Q: How can a nanobody grip a surface where greasy helical side chains lie among acids, bases and amides? The target is a ribbon-helix-helix domain-containing protein from Alphaproteobacteria.

Target: MGTSLKSHNVVVNGHRTSMRLEPEMWEALRDISLRENLSINQLCSLVNKVRDRSSLTSAVRVFALAYFRSVAANLDEPAPGHHSMTTPQPLDAALGLTRQQIVAERPQRPV

Starting nanobody: QVQLQESGGGLVQPGGSLRLSCAASGTISISSSAGWYRQAPGKERELVASIYSDDITLYAESVEGRFTISRDNVKNTLYLQMNSLKPEDTAMYYCRDHRRNSWGQGTQVTVSS

Co-folded model of the target and the binder:
């Protein structure tokens, strides 16, 4: 029915704004923040810079999903520290997917 | 193994400018995701500026509007242009290749009258 959203202020490029996200999404952002040694404000600023037509909250959700999907893909690598130089780092991969979210592959629409 | 070398640090008066450079050894290019970090005595290393694929940039709030990160893919060099320097910018500055998790040795920037 409804969603349990929690509102927090973030600072994006020097401007304070409010985002409403699920508590689980806030935890995901906190986890990314720790892994990347970036503040949540810095993460949101990066997402804001790469989004195009989506809202900041929508782009943040895509970013978080893409980030952890990249982390999961890295767990399938042979051994820690043997990452392929062609495999994007999770942060860079997530920013790229967030920039391109509206162009994700879709079937051609029926006439 | 990638070795990064910073240059361009020095002593400058408040309000002055410096341009830091970071180059990788040999024929190896600095990755598309890289950044500048700094560490003042007694403090933790902090992000100053980073650049990502498609030249997306991020700046620490304390330097936004004064510092500019850029790169020259022909020279394979990462730059940090620092304008309007303040005494609180005094620190050892390091470049980092995020993909390789490689750091340089650092270059000292000192801002004092």
């Amino acid at each position: 029915m409804g969603t349990s959203l929690k509102s927090h202020n973030v600072v994006v490029n020097g401007h304070r704004t409010s985002m409403r996200l699920e508590p689980e999404m806030w935890e995901a952002l906190r986890d990314i923040s720790l892994r990347e040694n970036l503040s949540i404000n810095q993460l949101c600023s990066l997402v804001n810079k790469v989004r195009d037509r989506s809202s900041l909250t929508s782009a943040v959700r895509v970013f978080a999903l893409a980030y952890f999907r990249s982390v999961a893909a890295n767990l399938d690598e042979p051994a820690p520290g043997h990452h392929s130089m062609t495999t994007p780092q999770p942060l860079d991969a997530a920013l790229g997917l967030t920039r391109q979210q509206i162009v994700a592959e879709r079937p051609q629409r029926p006439v | 193994q990638v070795q990064l070398q910073e240059s361009g640090g020095g002593l400058v008066q408040p309000g002055g400018s410096l341009r830091l450079s970071c180059a990788a050894s040999g024929t190896i290019s600095i990755s598309s995701s890289a950044g500048w970090y700094r560490q003042a005595p007694g403090k933790e290393r902090e992000l100053v500026a980073s650049i990502y694929s498609d030249d997306i940039t991020l700046y620490a709030e304390s330097v936004e509007g004064r510092f500019t990160i850029s790169r020259d893919n022909v020279k394979n060099t990462l730059y940090l242009q620092m304008n309007s320097l303040k005494p609180e910018d005094t620190a050892m500055y390091y470049c980092r290749d995020h993909r390789r998790n490689s750091w340089g040795q650092g270059t000292q920037v000192t801002v004092s009258s």

A: It has to cover the hydrocarbon while leaving the polar groups with partners or water. All structures and binding changes here are computed, not measured. Numbering runs sequentially along each chain, without an antibody scheme. Substitutions always belong to the binder, and each variant is built on and compared with the reference, the best design so far.

Q: Binder H98, in CDR3, has no steady contact with the target. What is the effect of H98→K?

A: Neutral: predicted binding is about the same. The lysine finds no lasting partner either, so the starting design remains the reference.

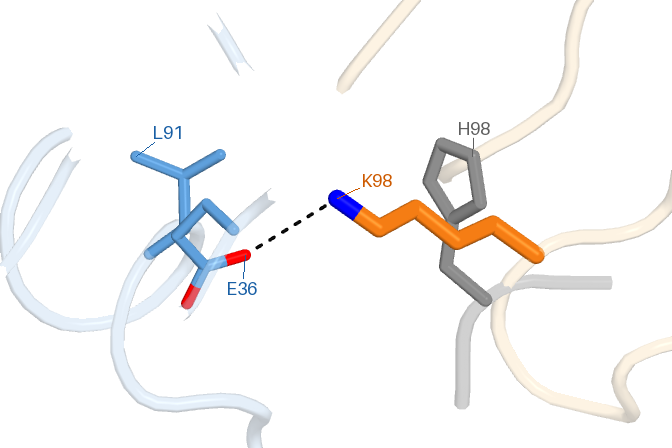
H98→K near target E36 and L91, with the old side chain gray, the new one orange and target residues blue. Throughout, dashed lines are the polar contacts of just the one model drawn; the text follows the consensus of the predictions, so the two can differ.

Q: In CDR2, Y52 rests against target L46, L91 and L95, and L58 against target Q42 and L46. Is Y52→L + L58→F favourable?

A: No, it is predicted to be unfavourable, and the binder cannot be placed reliably. Both replacements are hydrophobic, so greasiness alone seems insufficient.

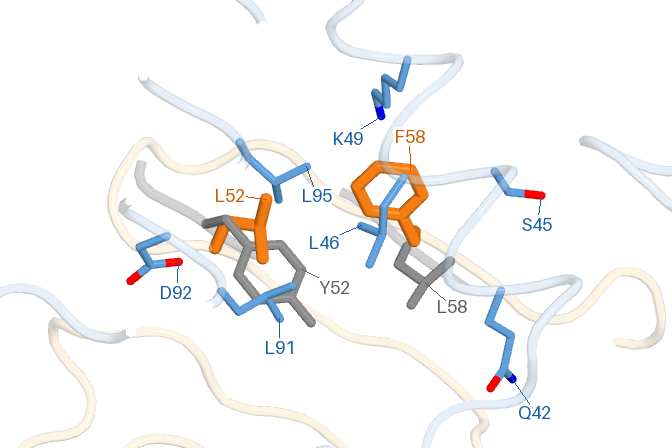
Y52→L + L58→F with target Q42, L46, L91 and L95.

Q: Binder D54 grazes target R99, and H98 has no partner. The binder's own R99 lies along target M85 to T87 and Q89, hydrogen bonding to the backbone of S84, M85 and T87. Is D54→L + H98→K + R99→A worth keeping?

A: Yes, predicted binding improves, making this the reference. L54 leans on target R99, K98 forms a salt bridge with target E36, and A99 touches target Q89. Lysine alone made no such bridge, so its value may depend on the accompanying changes.

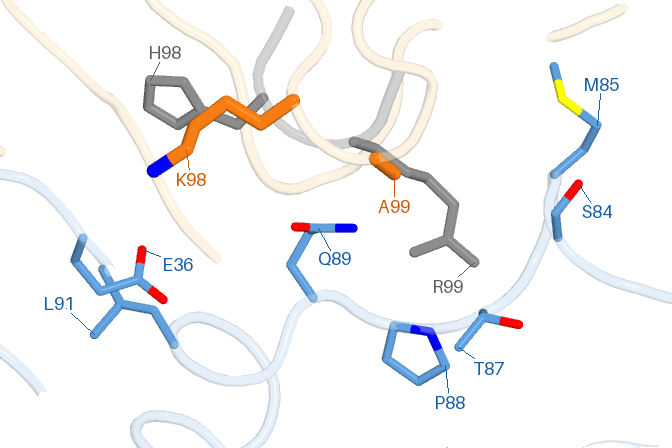
R99→A and H98→K with target E36, M85, T87 and Q89.

Q: Y52 covers the target's leucines, I56 meets target K49 and V50, and A99 meets target Q89. Does Y52→E + I56→L + A99→P make the binder stick better?

A: No, modelled binding worsens. L56 adds target L46, but E52 keeps only L46 and P99 has no steady contact. Backbone hydrogen bonds from binder S53 to target D92 and binder T57 to target K49 also vanish. A carboxylate among leucines may be part of the cost.

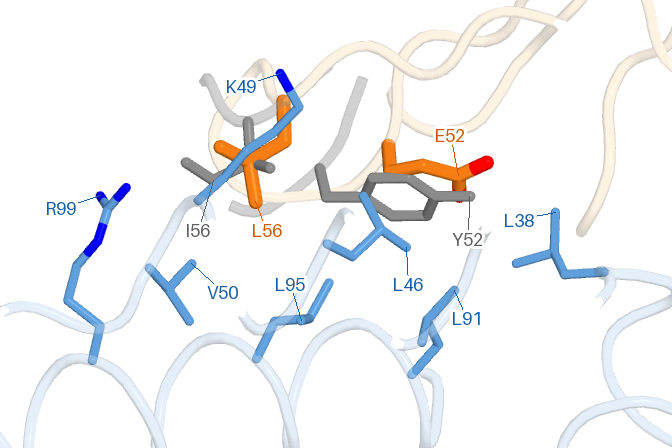
I56→L and Y52→E with target L46, K49, V50, L91 and L95.

Q: S33, in CDR1, brushes target D92, S53 hydrogen bonds to it, Y52 sits on the leucines, and Y59 has no steady contact. How does S33→R + Y52→R + S53→E + Y59→N affect binding?

A: Predicted binding suffers badly, with no dependable bound arrangement. Placing charge on the leucine patch and an acid beside target D92 could both contribute.

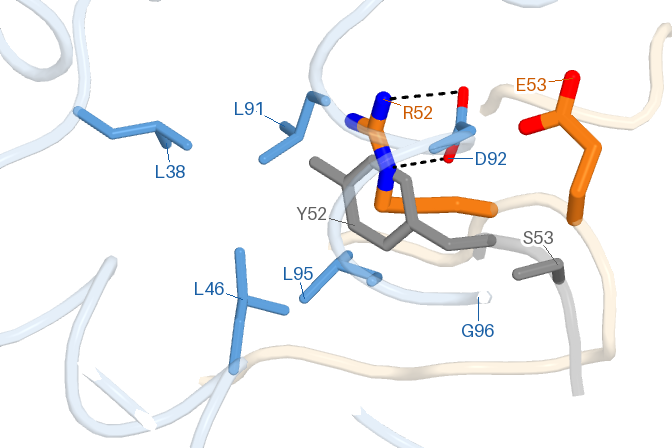
Y52→R and S53→E with target L46, L91, D92 and L95.

Q: S53 hydrogen bonds to target D92 through both backbone and side chain. Is S53→A a favourable change?

A: Yes, it is computed to be favourable and becomes the reference. Alanine retains the backbone bond and nestles against D92. The hydroxyl perhaps gains too little from its bond to repay leaving water.

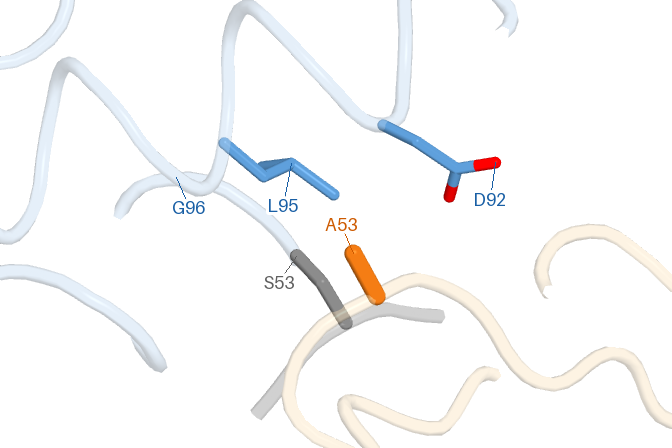
S53→A with target D92, L95 and G96.

Q: S31 has no steady contact, S32 hydrogen bonds to target D92, S33 skims it, and the T57 backbone bonds to target K49. Would S31→T + S32→I + S33→L + T57→S be worth adopting?

A: No, expected binding declines. S57 preserves the backbone bond, but I32 trades D92 for target M85, T31 and L33 find no partner, and binder A99 leaves target Q89. Losing polar groups beside the aspartate is a plausible cause.

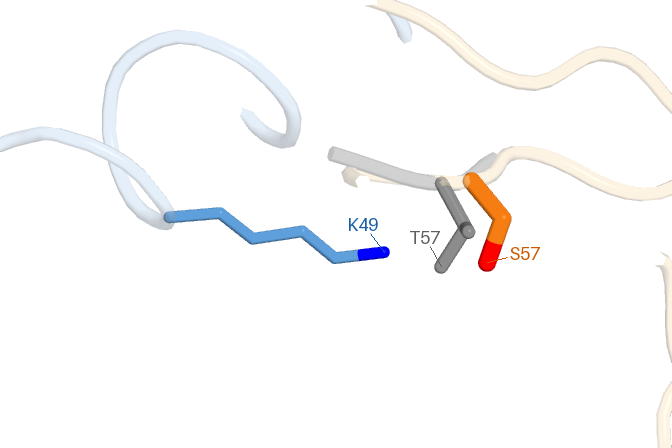
T57→S with target K49.

Q: S33 lies at the edge of target D92, and L58 against target Q42 and L46. Does S33→N + L58→I tighten binding?

A: No, predicted binding is far worse, and no trustworthy complex emerges. This pair alone cannot show which substitution is responsible.

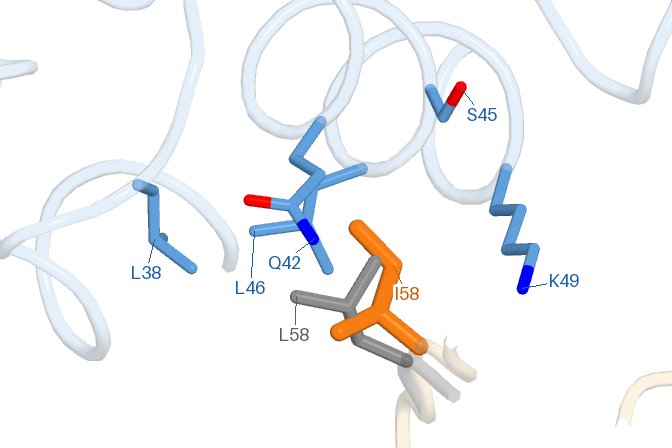
L58→I with target L38, Q42, L46 and K49.

Q: What does L58→I do by itself, at that same contact with target Q42 and L46?

A: Predicted binding again suffers severely, without a reliable placement, so this substitution suffices to explain the previous result. Isoleucine matches leucine in size but branches nearer the backbone, suggesting that this spot demands a particular shape.

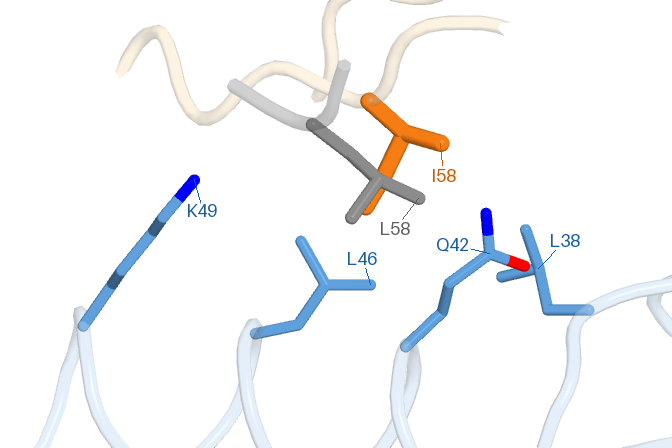
L58→I with target L38, Q42, L46 and K49.

Q: Y52 and L58 share target L46, while binder R100 rests on target M85. Is Y52→I + L58→I + R100→H favourable?

A: No, it is strongly unfavourable in the prediction, and the docking is uncertain. The other substitutions do not rescue I58, and their own effects remain hidden.

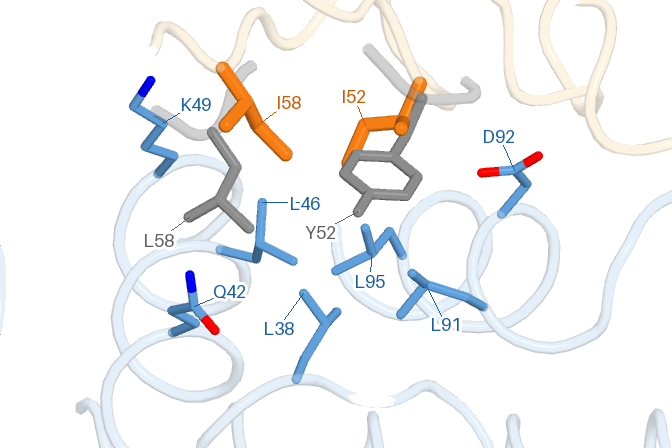
Y52→I and L58→I with target Q42, L46, L91 and L95.

Q: With Y52 on the leucines and A99 against target Q89, is Y52→A + A99→D worth keeping?

A: No, computed binding drops steeply and the binder has no convincing position. Alanine probably leaves the leucines uncovered, though the new acid may also matter.

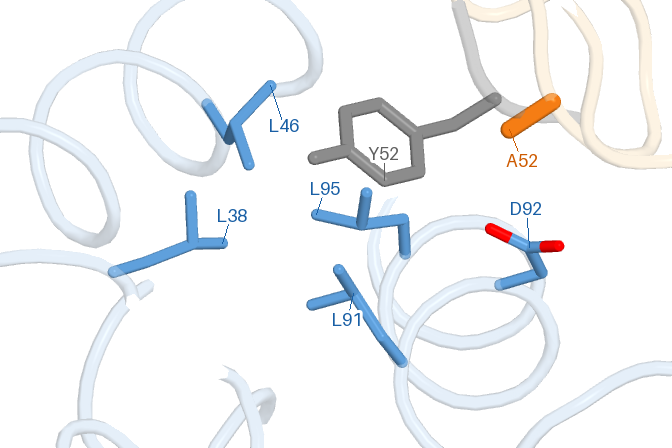
Y52→A with target L46, L91 and L95.

Q: Y52 spans target L46, L91 and L95. Does Y52→H improve the grip?

A: No, predicted binding gets worse. The smaller ring reaches only L46, and binder S32 loses its hydrogen bond to target D92. Binder K98 gains a bond to the backbone of target E36, apparently too little to compensate.

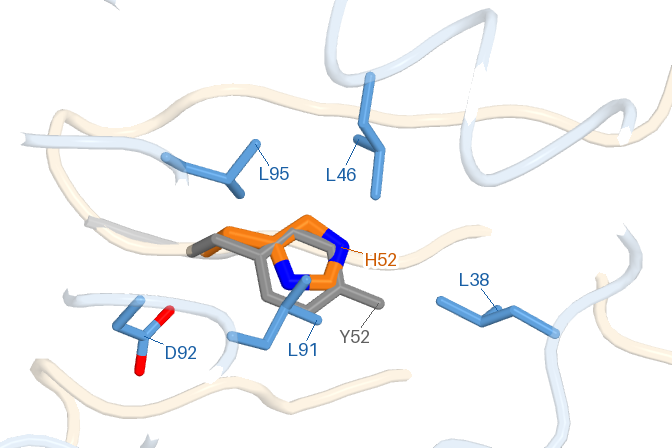
Y52→H with target L46, L91 and L95.

Q: S31 has no steady partner, and I56 lies against target K49 and V50. What is the effect of S31→R + I56→A?

A: Favourable: modelled binding improves, and the reference takes both. R31 makes no steady contact, A56 only skims the helix, and the bond from binder S32 to target D92 goes. Binder L54 now reaches target V50, so a smaller neighbour may let it settle, but the contacts do not clearly explain the gain.

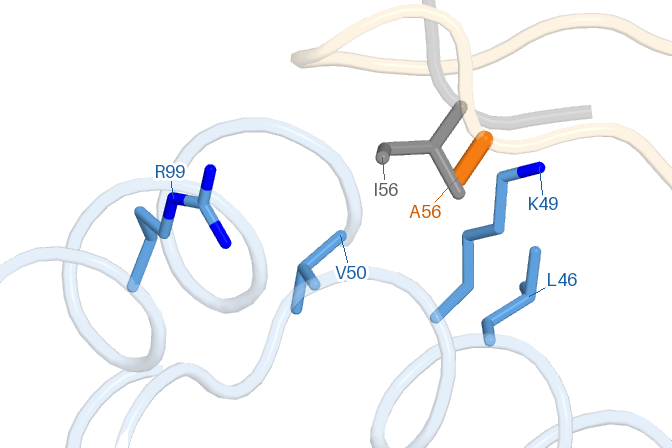
I56→A with target L46, K49, V50 and R99.

Q: A53 sits against target D92, L54 against target V50 and R99, and K98 pairs with target E36. Is A53→M + L54→F + K98→Y favourable?

A: No, predicted binding is much worse. M53 keeps its contacts and F54 adds target G96, but Y98 merely grazes target Q89. The salt bridge disappears, as do binder S33's backbone bond to D92 and binder A99's contact with Q89. Lost charge pairing and crowding are both possible causes.

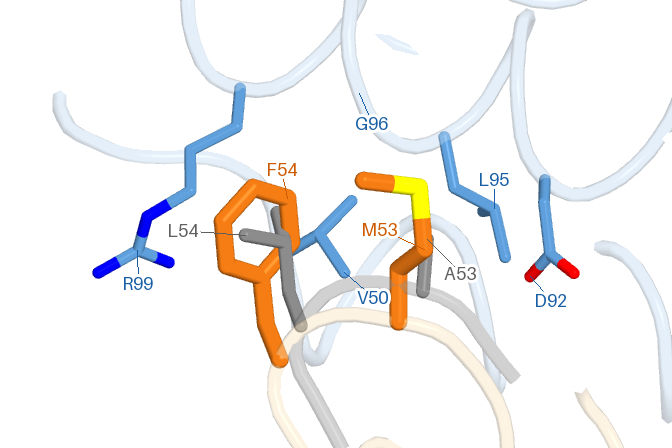
L54→F and A53→M with target V50, D92, G96 and R99.

Q: S32 brushes target D92, while A53 rests against it and bonds to it through the backbone. Is S32→G + A53→S worth adopting?

A: No, expected binding declines. G32 still brushes D92, and S53 adds hydrogen bonds to it. This agrees with the earlier preference for alanine, although glycine could also loosen CDR1. Extra hydrogen bonds need not mean a better interface.

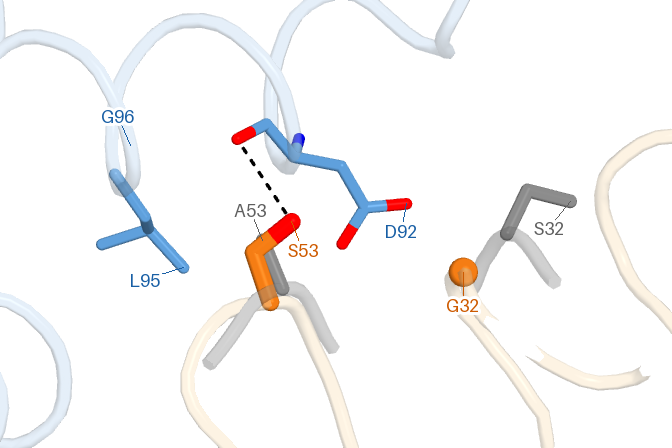
A53→S and S32→G with target D92, L95 and G96.

Q: I28 grazes target M85, S32 grazes target D92, Y52 covers the leucines, and R100 lies on M85. Does I28→A + S32→E + Y52→H + R100→T make the binder stick better?

A: Yes, predicted binding improves, and this becomes the reference. Binder A53 gains target L95, yet H52 holds only L46, A28 and T100 largely withdraw from M85, and E32 puts a like charge against D92. These contacts explain the gain poorly. Histidine alone was unfavourable, so context evidently matters.

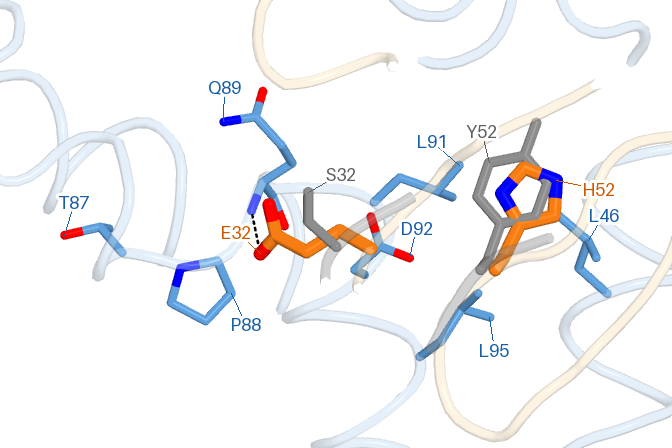
Y52→H and S32→E with target L46, L91, D92 and L95.

Q: S29, in CDR1, has no steady contact. How does S29→T affect binding?

A: Predicted binding is essentially unaltered, and the reference stands. Threonine also finds no partner, as expected outside the interface.

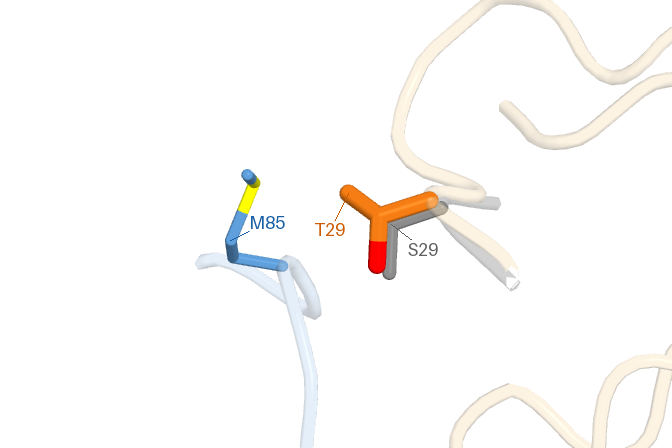
S29→T near target M85.

Q: S33 now hydrogen bonds to target D92 through backbone and side chain, and H52 touches target L46. Is S33→N + H52→Y favourable?

A: No, it is computed to be unfavourable. Tyrosine regains target L91 and L95, but N33 only brushes L91 and D92, and binder A53 loses L95. The lost serine bonds may outweigh the wider ring coverage.

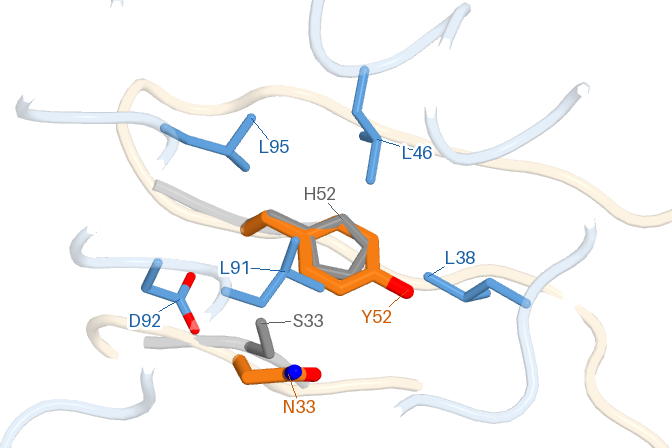
H52→Y and S33→N with target L46, L91, D92 and L95.

Q: Which design comes out best overall?

A: The one carrying I28→A + S31→R + S32→E + Y52→H + S53→A + D54→L + I56→A + H98→K + R99→A + R100→T. It is predicted to bind far better than the start, with moderate confidence in the interface.

Final nanobody: QVQLQESGGGLVQPGGSLRLSCAASGTASIRESAGWYRQAPGKERELVASIHALDATLYAESVEGRFTISRDNVKNTLYLQMNSLKPEDTAMYYCRDKATNSWGQGTQVTVSS

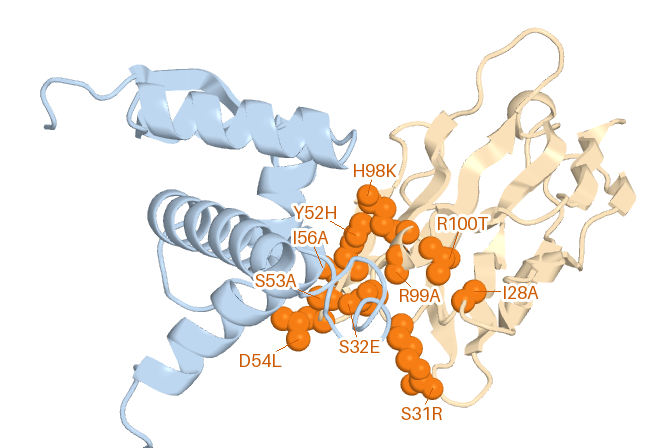
The final complex, with the target pale blue, the binder pale orange and side chains that differ from the start as orange spheres.

Q: What does this target want from a binder?

A: The predictions favour a closely fitted CDR2. The clearest preferences are leucine at binder 58, against target L38, Q42 and L46, and alanine at 53, with its backbone bonded to target D92. Position 52 suits a ring on target L46, tyrosine or histidine depending on context.

With less certainty, since these were tested in combination, they favour leucine at 54 against target V50 and R99, and alanines at 56 and 99 beside target K49 and Q89. Serine at 33 supplies hydrogen bonds to target D92, and lysine at 98 pairs with target E36.

They argue against isoleucine at 58 and serine at 53. Variants with a charged or non-aromatic residue at 52, or added bulk at 33 or 53, also fare worse, though always alongside other substitutions.